The target is a STAS/SEC14 domain-containing protein from Chondromyces. Its site is a largely helical surface, rich in leucine and alanine, with a few charged side chains.

Target sequence: MIEDSFGKHHLRYTAPALIEFTVRGPISEQDAVGITGFITEHTRTQPDVLVLVDVTEMGSMSPGARKLAAVSAEQVAYRVLAFHGASFQTRLLVTLTIGAMRLLSDSNHEVRFFKSPTEARTWIEARHHALYAAVPTRRSGTF

The starting design is a 72-residue minibinder: MSKKIKKILKNPKYLKKFVKELVKKAYKELKDENGDDLDDDELKRSIYARLPDALAFILAFFDYAEKKAKKN

The binder's second and third helices supply most contacts, meeting target stretches Arg66 to Gln75 and Phe88 to Leu104. All structures and binding outcomes here are computed, not measured. Each round makes one or more swaps in the parent sequence, meaning the best binder so far.

## Round 1: position 58

The swap p.Ile58Gly comes out behind in the prediction. Binder Ile58 rests against target Ala100, whereas glycine only grazes target Leu104. Lost nonpolar contact and a more flexible third helix are both plausible costs. The swap is dropped.

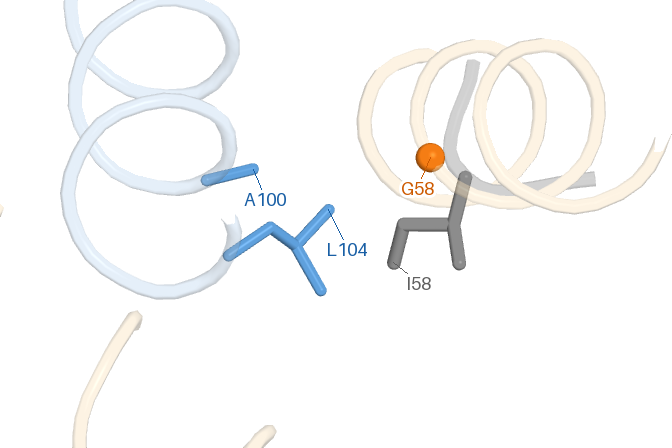
p.Ile58Gly near target Ala100 and Leu104, with the old side chain gray, the new one orange and target residues blue. In every panel, a dashed line is a polar contact in that particular model; the text follows the consensus of the predictions, so the two can differ.

## Round 2: positions 18 and 56

With p.Phe18Leu/p.Ala56Glu, predicted binding is weaker. In the binder's second helix, Phe18 spans target Ala100, Leu103 and Leu104, but leucine reaches only Leu103. Binder Glu56 gains a salt bridge to target Arg66, which may not make up for the reduced nonpolar coverage. Neither swap is kept.

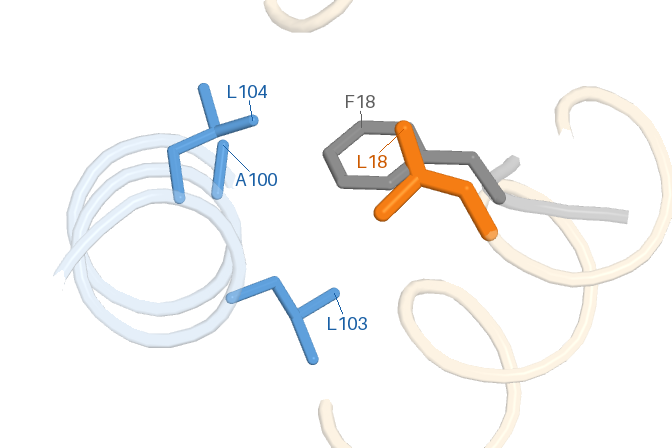
p.Phe18Leu beside target Ala100, Leu103 and Leu104.

## Round 3: positions 18 and 54

The pair p.Phe18Leu/p.Ala54Gly falls far behind in the prediction and is discarded. No reliable bound arrangement emerges, so the new contacts are unknown. In the parent sequence, Ala54 touches target Leu96; glycine would remove that methyl group and could loosen the third helix.

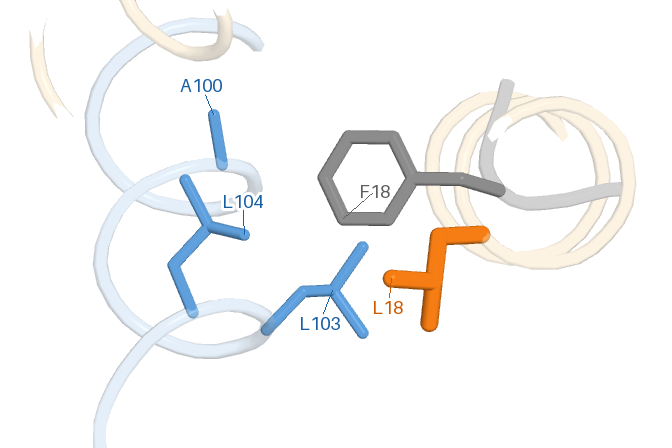
p.Phe18Leu with target Ala100, Leu103 and Leu104.

## Round 4: positions 22 and 57

Predicted binding is far weaker for p.Leu22Phe/p.Phe57Tyr. Binder Leu22 normally nestles among target Leu96, Gly99, Ala100 and Leu103, while binder Phe57 meets target Ala69, Ala70, Thr97 and Met101. Extra bulk or a buried hydroxyl might disturb these close fits, but the variant cannot be placed with confidence. The parent sequence stays.

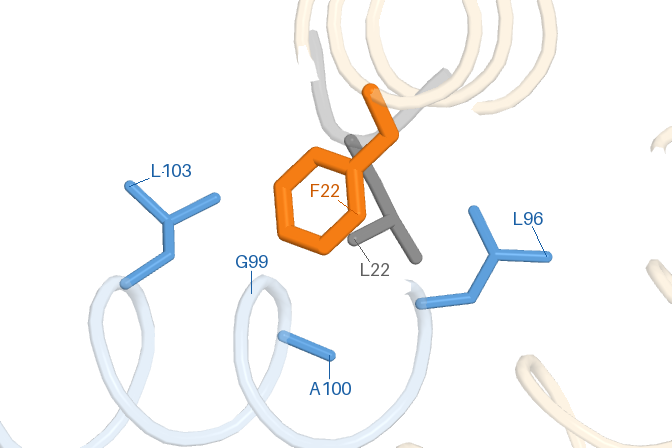
p.Leu22Phe among target Leu96, Gly99, Ala100 and Leu103.

## Round 5: position 47

The prediction is about level for p.Ile47Leu. This third-helix residue retains contact with target Leu92 and adds Leu96, while binder Phe57 loses target Thr97. Either branched hydrocarbon seems to suit these leucines, and isoleucine remains.

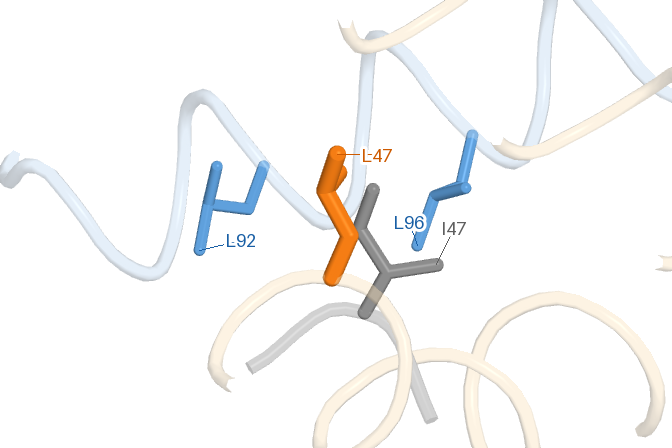
p.Ile47Leu next to target Leu92 and Leu96.

## Round 6: positions 22 and 61

Combining p.Leu22Tyr/p.Phe61Ala puts the design far behind in the prediction, so both are dropped. There is no dependable model of this complex. Alanine removes a ring that lay against target Ala70, Ala73 and Glu74, and tyrosine may crowd target Gly99 and Ala100. Both aromatic swaps at binder position 22 accompany large losses, though neither is tested alone.

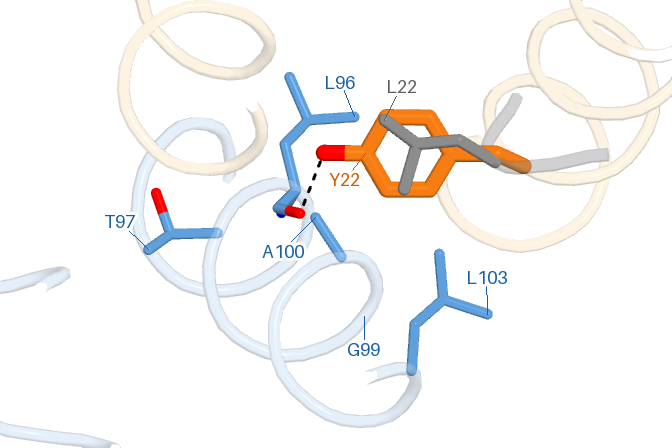
p.Leu22Tyr among target Leu96, Thr97, Gly99, Ala100 and Leu103.

## Round 7: positions 26 and 57

After p.Ala26Val/p.Phe57Trp, predicted binding is essentially unchanged. Binder Val26 keeps target Leu96 and adds Thr95. Binder Trp57 holds target Ala69 and Thr97 but trades Ala70 and Met101 for Met61 and Arg66. The larger side chains appear tolerated together, but are not adopted.

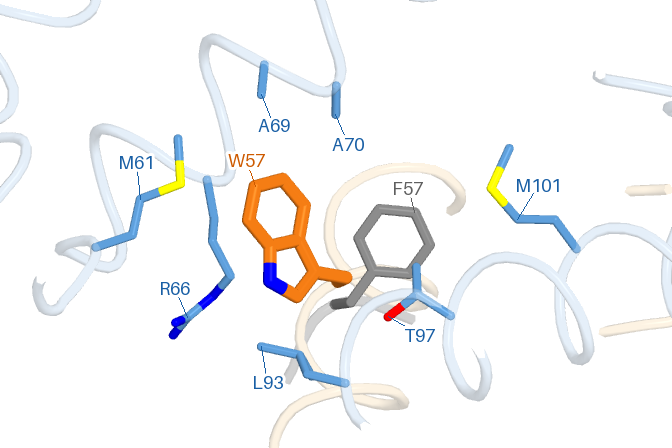
p.Phe57Trp with target residues including Met61, Arg66, Ala69, Ala70, Thr97 and Met101.

## Round 8: position 19

The swap p.Val19Ser makes little difference to the prediction. Neither side chain at this second-helix position consistently touches the target, which may explain why a polar residue is tolerated. Valine stays.

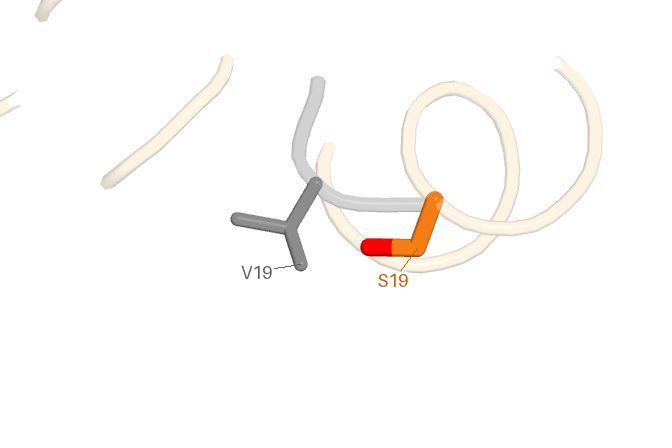
p.Val19Ser, with no target residue near enough to draw.

## Round 9: position 56

On its own, p.Ala56Glu ties with the parent sequence in the prediction and is not kept. Alanine only brushes target Arg66, while glutamate forms a salt bridge whose benefit may be offset by the cost of shedding water. This points to p.Phe18Leu as the likely liability in round 2.

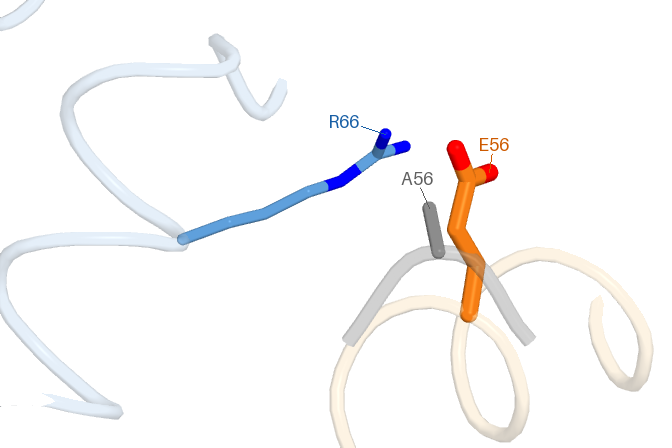
p.Ala56Glu beside target Arg66.

## Round 10: position 34

Predicted binding holds steady with p.Asn34Asp. In the binder's second helix, a hydrogen bond to target Arg91 becomes a salt bridge. The neutral amide apparently serves this arginine about as well as a carboxylate, and asparagine is retained.

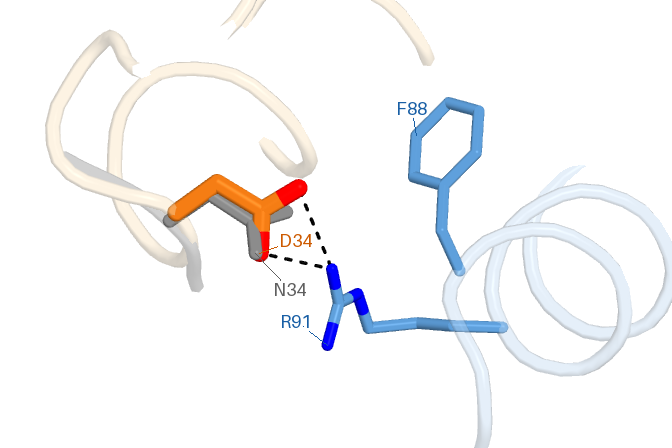
p.Asn34Asp near target Phe88 and Arg91, with the old binder laid onto the new pose.

## Round 11: position 61

With p.Phe61Tyr, the design comes out roughly even in the prediction. The ring stays against target Ala70 and Glu74, loses Ala73 and gains a hydrogen bond to Glu74. That bond may merely replace bonds to water. The parent sequence is unchanged.

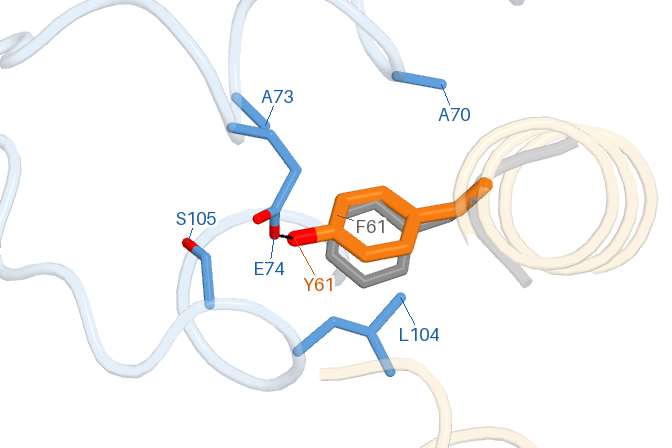
p.Phe61Tyr with target Ala70, Ala73, Glu74, Leu104 and Ser105.

## Round 12: positions 1 and 25

The pair p.Met1Ser/p.Lys25Tyr comes out ahead in the prediction. At the binder's tip, serine gives up methionine's contacts with target Leu104 and Ser105. In the second helix, Lys25 touches target Leu103, whereas Tyr25 lies across target Thr95, Gly99 and Arg102. Binder Glu33 also gains hydrogen bonds to target Arg91 and the Phe113 backbone.

Glycine leaves an open patch on a helix that a flat ring can cover, so tyrosine is a plausible contributor, although the swaps are not separated. Both enter the parent sequence.

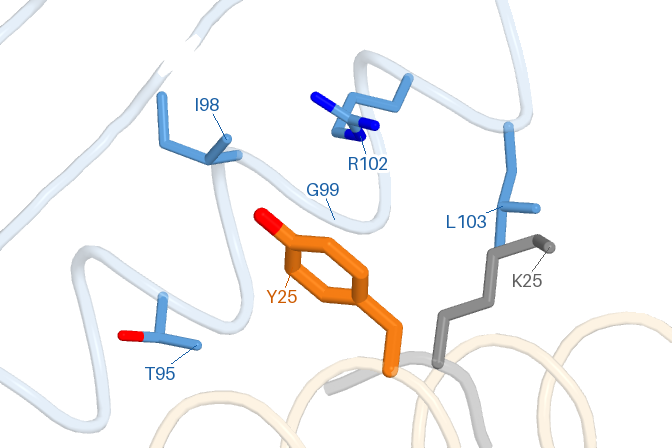
p.Lys25Tyr against target Thr95, Ile98, Gly99, Arg102 and Leu103.

## Round 13: positions 30 and 33

For p.Leu30Phe/p.Glu33Leu, predicted binding is weaker than for the new parent sequence. Binder Phe30 keeps target Arg91, Leu92 and Thr95 and adds Phe88. Binder Leu33 still touches target Arg91 but loses its hydrogen bond there and all contact with target Phe113. Those losses or the bulkier ring could be responsible, and both swaps are dropped.

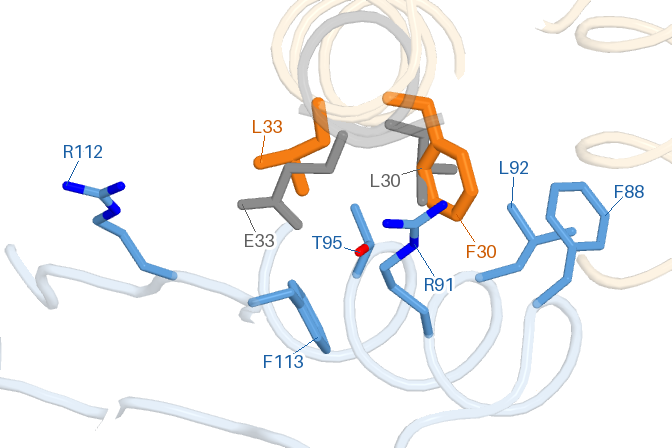
p.Leu30Phe/p.Glu33Leu near target Phe88, Arg91, Leu92, Thr95, Arg112 and Phe113.

## Round 14: position 61

The swap p.Phe61Leu gives stronger predicted binding. In the current parent sequence, Phe61 meets target Ala69, Ala70 and Met101; leucine touches only Ala70. Meanwhile, binder Phe57 gains target Ala70 and Ala100, and binder Ala56 settles against target Arg66, though some second-helix contacts lapse. A smaller nonpolar residue may let the third helix seat better than either ring does. Leu61 is carried forward.

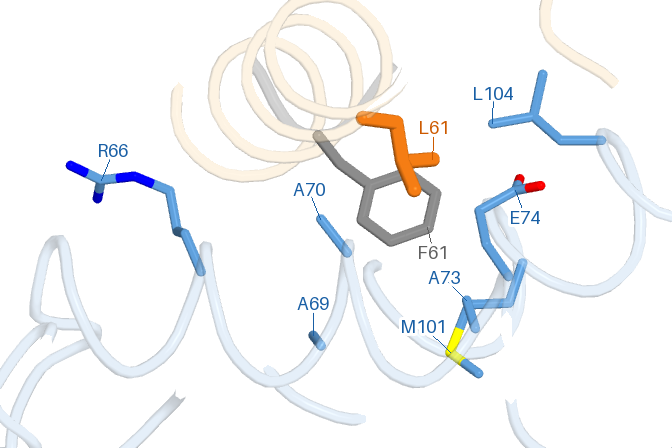
p.Phe61Leu with target residues including Arg66, Ala69, Ala70 and Met101.

## Round 15: position 46

The prediction hardly moves with p.Ser46Ala. Both small side chains touch target Phe88 from the binder's third helix, suggesting that the hydroxyl matters little. Serine stays.

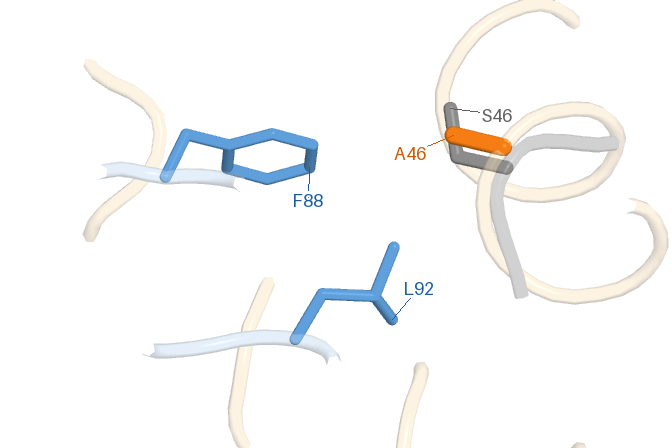
p.Ser46Ala beside target Phe88 and Leu92.

## Round 16: position 60

Introducing p.Ala60Tyr leaves predicted binding about the same. Tyrosine keeps target Arg66 and reaches Ala70, but farther along the helix, binder Arg50 and Asp53 lose target Leu93. The changes may cancel, and the swap is not kept.

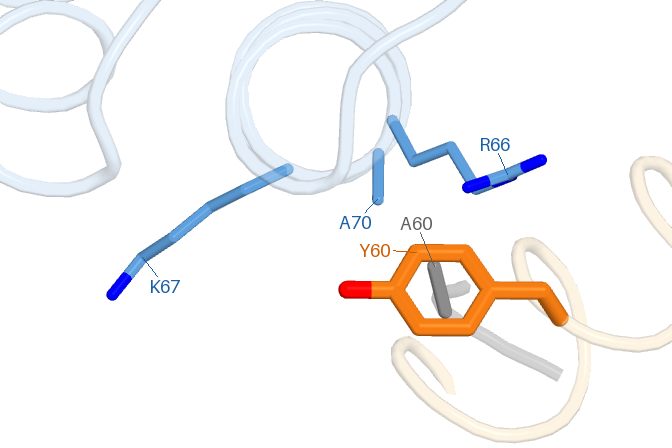
p.Ala60Tyr next to target Arg66, Lys67 and Ala70.

## What the target wants

The best design carries p.Met1Ser/p.Lys25Tyr/p.Phe61Leu and comes out far ahead of the start in the prediction, with a confidently modelled interface.

Final sequence: SSKKIKKILKNPKYLKKFVKELVKYAYKELKDENGDDLDDDELKRSIYARLPDALAFILALFDYAEKKAKKN

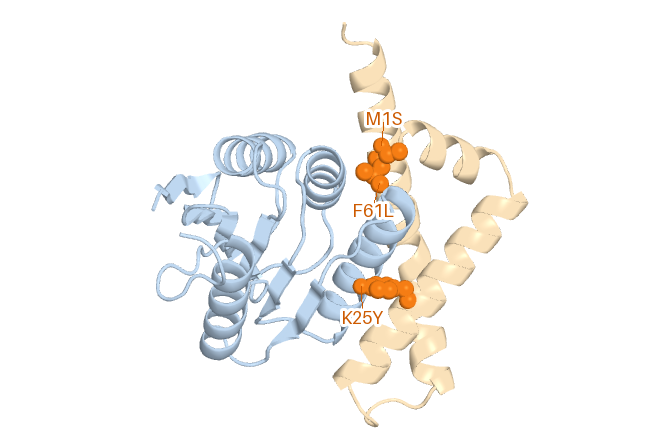
The final complex, with the target pale blue, the binder pale orange and side chains that differ from the start as orange spheres.

The predictions favor nonpolar side chains sized to the target's helical surface. On the binder's second helix, that means Phe18 over target Ala100, Leu103 and Leu104, Leu22 against target Leu96 and Gly99, and Tyr25 (tested only with Ser1) across target Thr95 to Arg102. On the third helix, they favor isoleucine or leucine at 47 against target Leu92, an aromatic at 57 near target Ala69 and Thr97, and leucine over a ring at 61 beside target Ala70. Polar binder residues at 33 and 34 appear to suit target Arg91.

New salt bridges to target Arg66 or Arg91 bring no predicted gain. The predictions argue against glycine at binder position 58 and probably against shrinking Phe18. On the evidence of paired swaps only, they also disfavor glycine at 54, aromatics at 22, and Phe30 combined with Leu33.